# Shaping a minibinder against an acyl-CoA thioester hydrolase

The starting design is a helical, 66-residue minibinder that lies across strands and loops of an acyl-CoA thioester hydrolase from Thermosporothrix.

Target sequence: MVLKARAIIPVRFVECDPMGVVHHSHYFVWYEIGRVTLAKQIGLNLEALPDGSTLHFPVVTCSSHFRVSARYGDIVEVETVLKKPVKARFDFTYRVYRQQGHQLLTEGASSHVLMRTDGRILFHLPPHISDQIERYLAETEHTSQAKKA

Starting binder sequence: GESPEEQARRFLAAFEGNQLLLSAFANVFDEGEDDEEIRRKLRETLREALPGFSDEVIEILLERFQ

Co-folded model of the target and the binder:
Amino acid sequence: MVLKARAIIPVRFVECDPMGVVHHSHYFVWYEIGRVTLAKQIGLNLEALPDGSTLHFPVVTCSSHFRVSARYGDIVEVETVLKKPVKARFDFTYRVYRQQGHQLLTEGASSHVLMRTDGRILFHLPPHISDQIERYLAETEHTSQAKKA
Amino acid sequence: GESPEEQARRFLAAFEGNQLLLSAFANVFDEGEDDEEIRRKLRETLREALPGFSDEVIEILLERFQ
Repeated sequence: MVLKARAIIPVRFVECDPMGVVHHSHYFVWYEIGRVTLAKQIGLNLEALPDGSTLHFPVVTCSSHFRVSARYGDIVEVETVLKKPVKARFDFTYRVYRQQGHQLLTEGASSHVLMRTDGRILFHLPPHISDQIERYLAETEHTSQAKKA
Repeated sequence: GESPEEQARRFLAAFEGNQLLLSAFANVFDEGEDDEEIRRKLRETLREALPGFSDEVIEILLERFQ
């Protein structure tokens, strides 16, 4: 069971210093793009409860290990993995590759919780979120079986 | 005197109060533990981080977790 997505991101000129090297702060933006991409792929709604009330999805920790710099002209692939949640804590890992050659550039991680507008921190997964994850995992298995024809 | 509820409310009105609760939750969370065990760890973590708060205040703060 794998909750994983890939985002393809061309490095933008504005992300680079005069030497064409990407400043390390932009990797955290790429991580955010990665988790948004994964959430959309799953059909995961982290921004609202079924009654329409707002959920907040604050980052509690975020980290990165920088191995090789991305440069202007690169296309990067952000591989984002969500550990299947048990409670309302979301742990993501990230790997950023230069698309050409599939060279690992960085590894990252982040942890998140769900919070209501009134500051209440959710302890349990809202049922709509667990249902969205289970539906996605079931559909992925069904698609793999259908492809064997 | 300030009631435990008023003390908790004042603490939670500050940005640092919310950040402490978020950090405590993230740090005690363990896969597969039941709610009572996680709540016990939260209580211990909050007591250690907030030694000036009574047990009554700590319990009110724990009500934030649902």

On the binder's helix 2, L22, F25 and A26 cover a nonpolar patch made of target P58, V60, V113, I121 and F123. The following loop and helix 3 meet target K87, R89 and H124, while the binder's C-terminal residues run alongside target D118 to I121.

Every structure here, and every gain, loss or tie, is computed rather than measured. Mutations always refer to the binder, and each trial builds on the current lead, the best design so far.

## Trial 1

If F29M, D35E, R64L and Q66K go into the binder, is the complex more or less stable? Less stable, by prediction, and the starting design stays. The variant has no reliable placement, so its contacts are unknown. R64L removes a side chain able to donate hydrogen bonds, and Q66K puts positive charge near target R120; either may hurt.

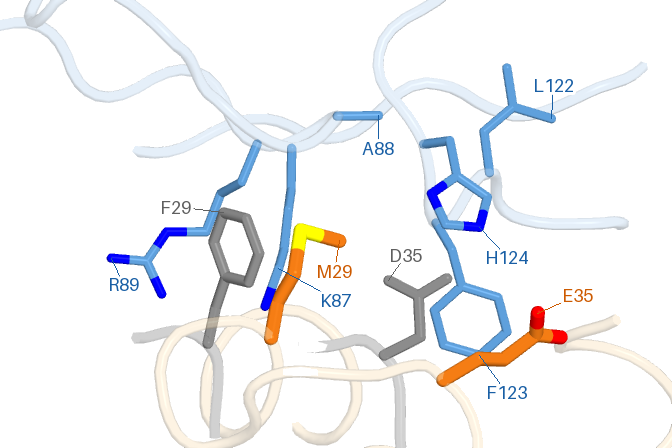
F29M and D35E near target K87, R89 and H124, with old side chains gray, new ones orange and target residues blue. These views use one predicted model apiece and draw its polar contacts as dashes; a bond that most other predictions lack is treated as absent in the text.

## Trial 2

Do L22V, F29V, I38V and F65A make a stronger binder, a weaker one or no difference? A weaker one is predicted, again without a dependable pose. Each mutation shrinks a side chain that rests on target P58, K87, I121 or F123, so together they may leave too little nonpolar surface.

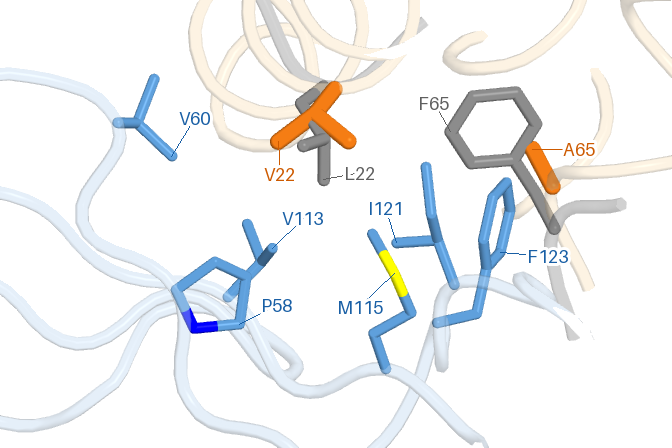
L22V and F65A beside target P58, I121 and F123.

## Trial 3

What would you expect from L22K, D35E and Q66Y? Expect weaker binding, probably. The model cannot settle on an arrangement. One suspect is lysine at 22, which brings charge to where leucine covers nonpolar target P58 and I121.

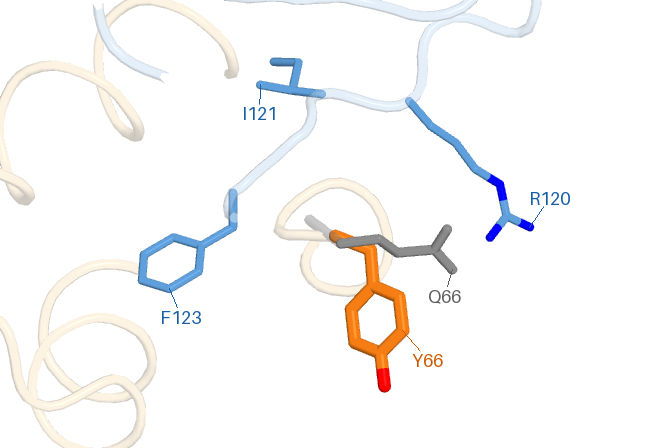
Q66Y near target R120 and I121.

## Trial 4

How should L22I, I38L and L42Y compare with the current lead? Binding is likely impaired, and the docking is uncertain. The first two mutations only move a branch point, while the third adds a bulky ring where leucine grazes target F123. Nothing shows which is responsible.

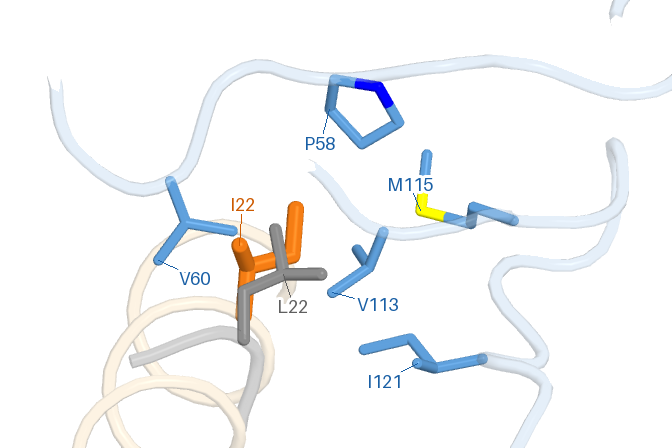
L22I beside target P58, V113 and I121.

## Trial 5

With L22F, F25Y, F29L and I38G, does the complex gain or lose stability? It is predicted to lose, with no trustworthy pose. Glycine gives up the packing against target K87 and F123 and may loosen helix 3. Tyrosine at 25 also brings a hydroxyl to a nonpolar patch.

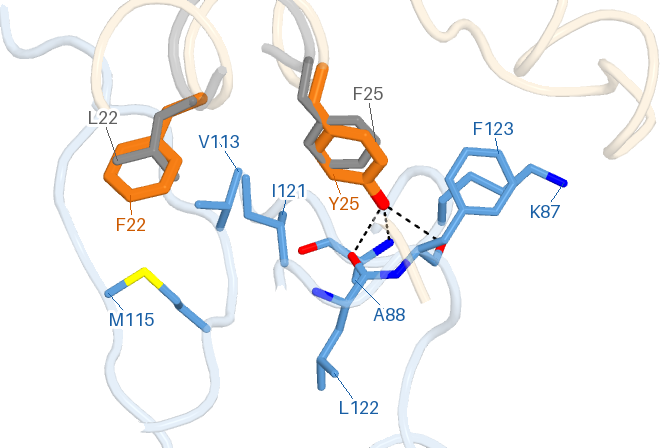
F25Y and L22F near target V113, I121 and F123.

## Trial 6

Where do F29W, F65D and Q66A belong: stronger, weaker or unchanged? The prediction is weaker, and the binder's position is unresolved. Aspartate is a poor chemical substitute for the ring on target I121, and alanine cannot form the glutamine's side-chain hydrogen bond to target R120.

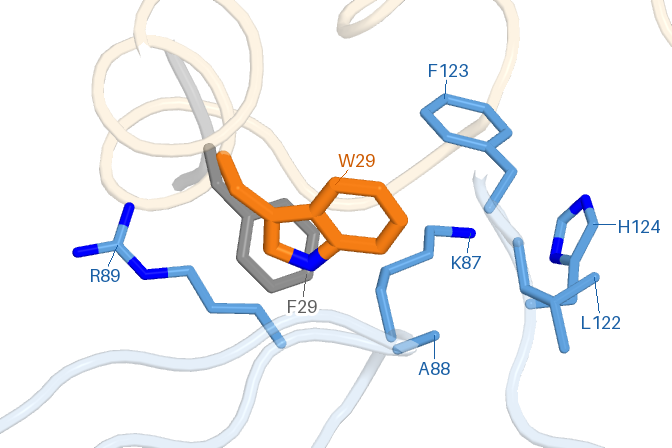
F29W, laid onto the earlier design's pose, near target K87 and R89.

## Trial 7

What should happen with L22M, S23Q, F29V and I38L? Expect much stronger binding, and all four mutations enter the current lead.

Where leucine touches target P58 and I121, flexible M22 reaches P58, V113 and M115. Q23 rests on target V60, which serine only brushes, and L38 keeps the contacts with target K87 and F123. V29 adds packing on target V86, and the binder's backbone at 29 and 32 hydrogen-bonds to target K87. The smaller residue may let this loop sit closer, although E31 loses its salt bridge to target K83.

F29V and I38L also appear in earlier, weaker variants, so a mutation's company matters.

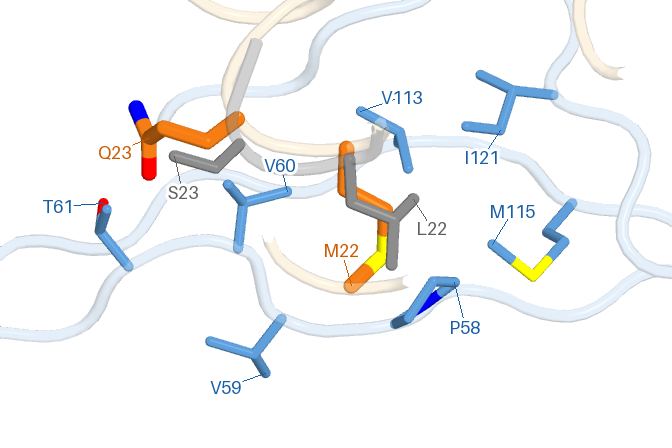
L22M and S23Q near target P58, V60, V113 and M115.

## Trial 8

Relative to the current lead, how do N18M and A26V fare? Predicted binding improves greatly, and both are carried forward.

N18 has no steady contact, whereas M18 lies on target M115, G119 and I121. V26 adds packing on target V60 and retains the backbone hydrogen bond to target R89. Nearby, M22 gains target I121 and F25 gains target A88 and R89. Fuller nonpolar coverage along helix 2 plausibly outweighs the hydrogen bonds lost from G32 and R64.

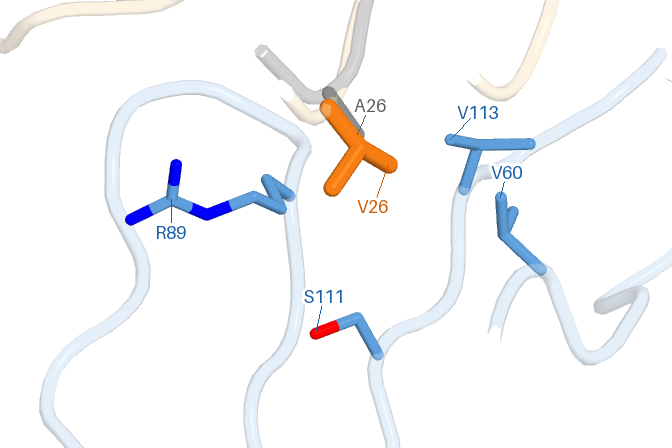
A26V beside target V60, R89, S111 and V113.

## Trial 9

Would V29Y, D35S and R39Y make the complex more or less stable? Much less stable, in the model. Y29 loses target V86, and short S35 gives up aspartate's packing on target F123 and H124, along with the hydrogen bond to H124. Y39 touches target F123 just as arginine does, which points suspicion toward the other two.

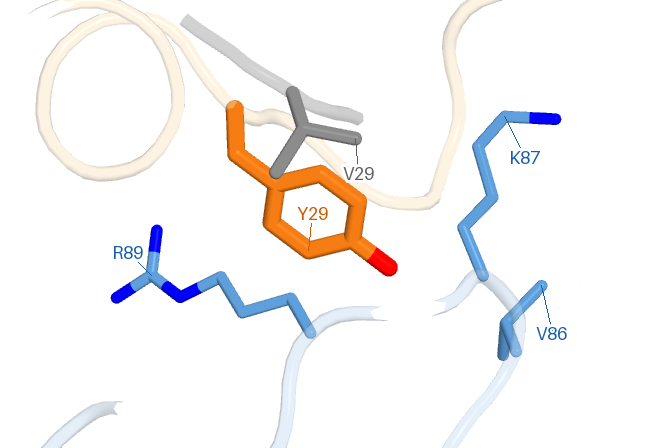
V29Y near target V86, K87 and R89.

## Trial 10

Is a binder with M18K, V26L, V29M and R64M stronger, weaker or the same? Far weaker, as computed. K18 leaves target M115 and I121, M29 loses target V86, and M64 drops the hydrogen bond to the backbone of target D118. L26 reaches further, to target S111 and V113, but that evidently does not rescue the set.

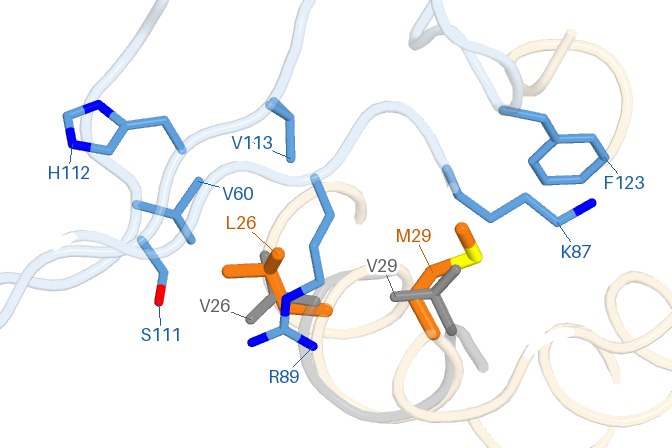
V26L and V29M near target V60, K87, R89 and V113.

## Trial 11

What do you expect of Q19E, L21H, E31F and L38T? Probably much weaker binding. Q19 hydrogen-bonds to the backbone of target V60; glutamate lacks the amide donor and loses contact. F31 forfeits the hydrogen bonds to target K87, and smaller T38 keeps only target F123. H21 gains packing on target I121, but the lost polar anchors seem to matter more.

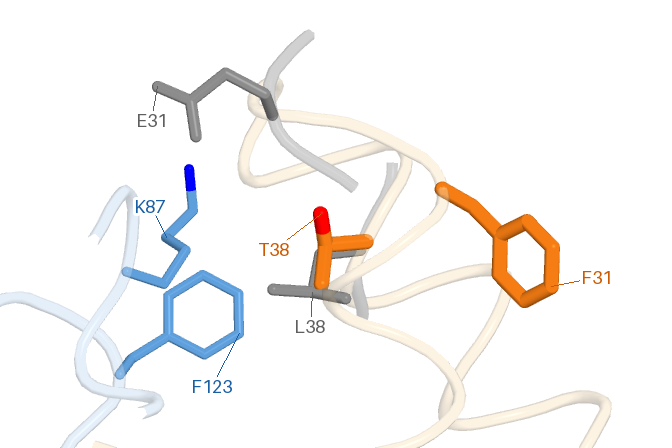
E31F and L38T near target K87 and F123, with the old binder laid onto the new pose.

## Trial 12

How do M18Y and V26I measure up to the current lead? Binding is likely comparable, and the lead is unchanged. Y18 keeps target G119 but loses M115 and I121, while larger I26 adds target S111 and V113. The gain may offset the loss, though neither mutation is tested alone.

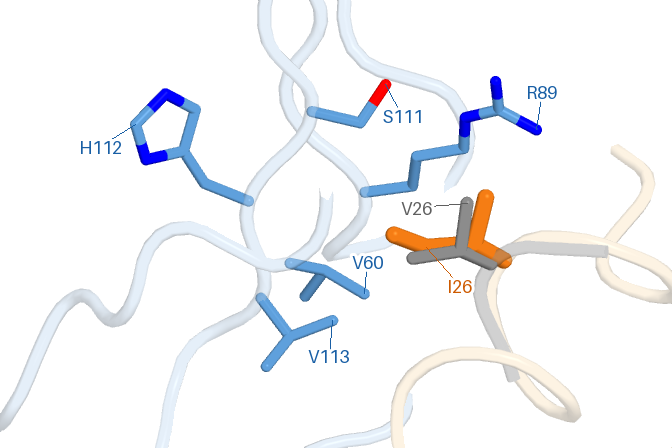
V26I beside target V60, R89, S111 and V113.

## Trial 13

If D30N, E33P and R64I go in, which way does stability move? Sharply down, by prediction. Position 30 loses its backbone hydrogen bond to target K87, although P33 keeps its own. I64 trades the bond to target D118 for packing on G119, R120 and I121. Binder M18, F25 and V29 also shed contacts, suggesting a broader shift in fit.

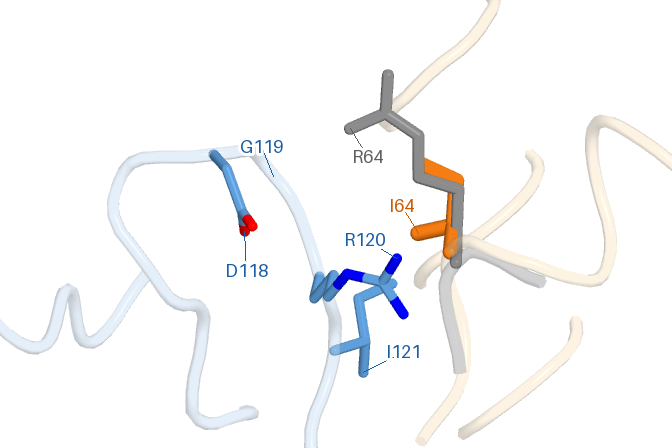
R64I beside target D118, G119, R120 and I121.

## Trial 14

Which bin fits L21K, Q23D, E31Q and R64I: stronger, weaker or no change? Weaker, by a large predicted margin. K21 gains a hydrogen bond to the backbone of target G119 and packs on I121. However, shorter D23 nearly leaves target V60, Q31 lets go of target K87, and I64 again lacks the bond to target D118. Both binder methionines, M18 and M22, slip off target I121.

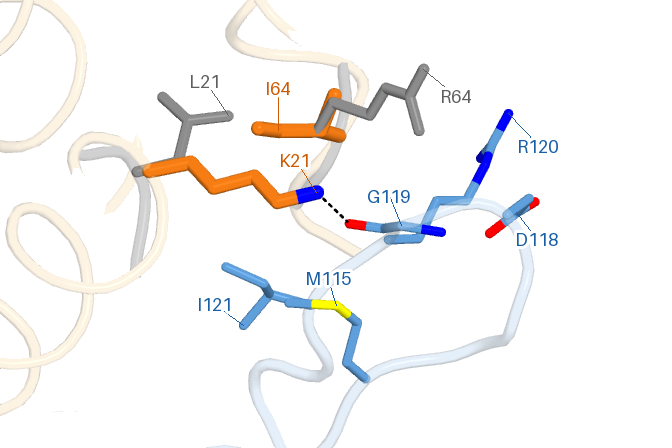
R64I and L21K near target D118, G119 and I121.

## Trial 15

What is the likely effect of M18A, M22Q, E33Y and F65E? Expect weaker binding. Small A18 and polar Q22 both lose target M115 and I121, while Y33 keeps the backbone bond to target K87. E65 forms a salt bridge with target R116 but abandons I121 and F123. A new charge pair apparently cannot repay so much lost nonpolar packing.

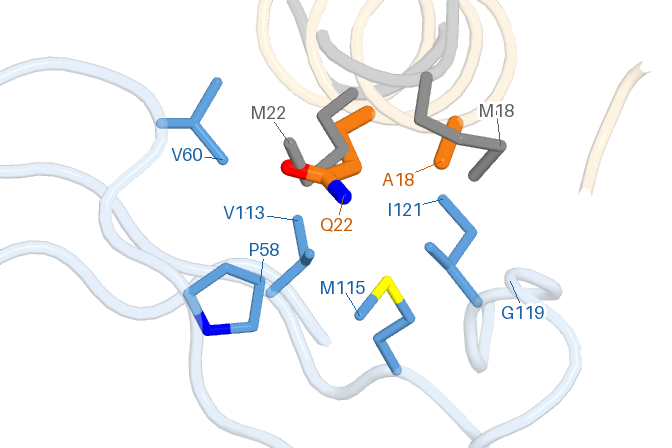
M22Q and M18A near target P58, M115 and I121.

## Trial 16

Set against the current lead, where do E31S, R39K, F65L and Q66Y land? Modelled binding is badly impaired. K39 and L65 keep their predecessors' partners, and Y66 adds target R116 and L122. S31 loses the hydrogen bonds to target K87, as in the other replacements of E31. That is a plausible cause, though the contacts hardly explain so large a drop.

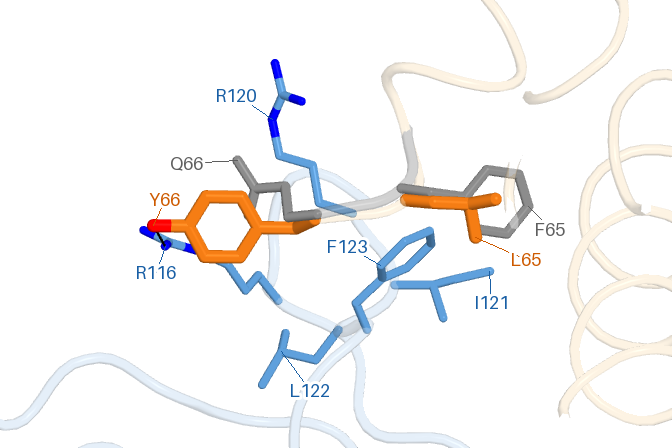
Q66Y and F65L near target R116, R120, I121 and F123.

## Trial 17

Do E33A, L38G, L42I and F65L stabilize or destabilize the complex? They are predicted to destabilize it severely, leaving no credible pose. Binder L38, L42 and F65 all touch target F123. Removing one side chain and reshaping two may dismantle that cluster, and glycine may also weaken the helix.

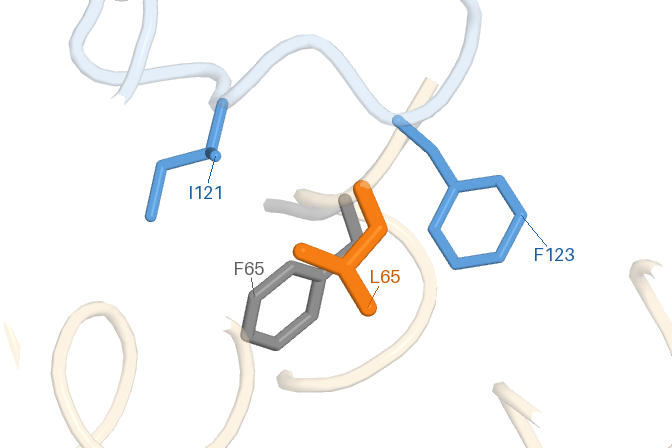
F65L beside target I121 and F123.

## Trial 18

Do E33D, G52Q and Q66E give a stronger binder, a weaker one or no change? A stronger one is predicted, and this becomes the current lead.

Q66 rests on target R120, whereas negatively charged E66 forms salt bridges with both R116 and R120 and packs on L122. This is the likeliest source of the gain, since D33 merely preserves the backbone bond to target K87 and position 52 has no steady contact. Indirect help from those two remains possible. Binder D30 and L38 lose their contacts with target K87, so these appear dispensable here.

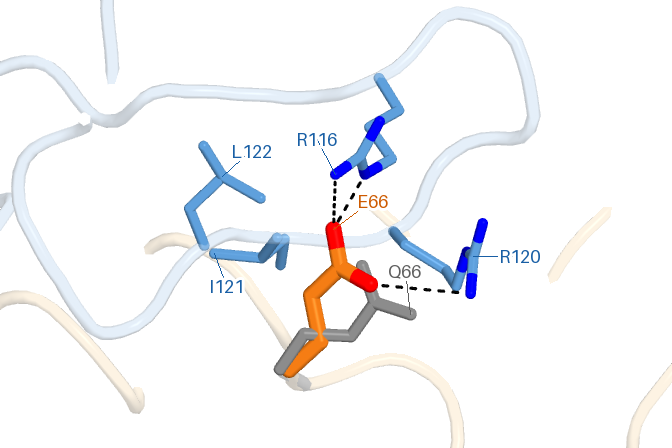
Q66E near target R116, R120 and L122.

## Trial 19

What would you expect from M22L, F25W, L38M and E66F? Weaker binding, probably, so the current lead stands. L22 loses target V113 and M115, and W25 trades target A88 and R89 for K87, which M38 also touches. F66 still packs on target R116 and R120 but cannot form salt bridges. Binder M18 loses its packing too, perhaps because helix 2 shifts.

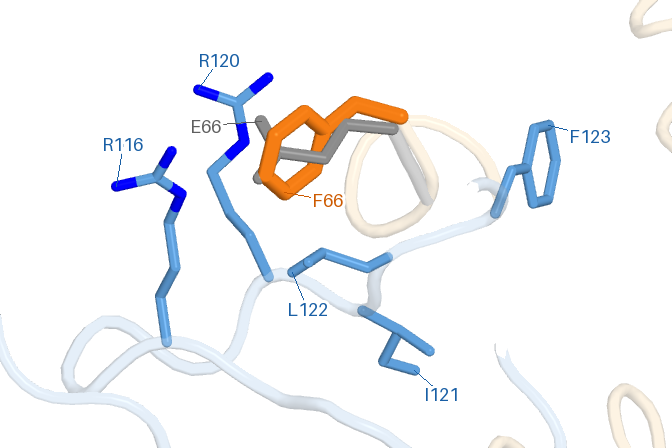
E66F near target R116, R120 and L122.

## What this target wants

The best design overall comes from trial 18. It carries N18M, L22M, S23Q, A26V, F29V, E33D, I38L, G52Q and Q66E, and is predicted to bind far better than the start, with a confidently modelled interface.

Final binder sequence: GESPEEQARRFLAAFEGMQLLMQAFVNVVDEGDDDEELRRKLRETLREALPQFSDEVIEILLERFE

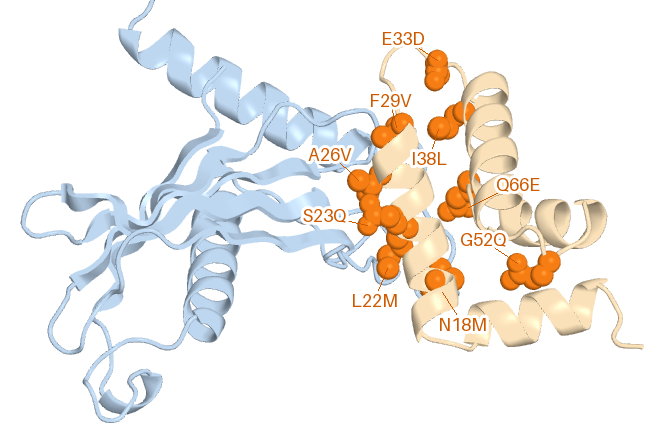
The whole final complex, with the target pale blue, the binder pale orange and side chains that differ from the start as orange spheres.

The predictions favor a continuous nonpolar face on helix 2: methionines at 18 and 22 over target M115 and I121, phenylalanine at 25, and valine or possibly isoleucine at 26 against target V60. Binder L38, L42 and F65 enclose target F123, and compact V29 fits against target V86, K87 and R89.

Around this core, they favor specific polar partners. Binder Q19 and R64 hydrogen-bond to the target backbone at V60 and D118, Q23 rests on target V60, E31 holds target K87, and D35 meets target H124. An acidic residue at 66 suits target R116 and R120.

They disfavor charged or very small residues on the nonpolar face, bulk at 29, glycine at 38, and trading established hydrogen bonds for extra packing. Because every trial combines mutations, these single-position preferences remain inferences.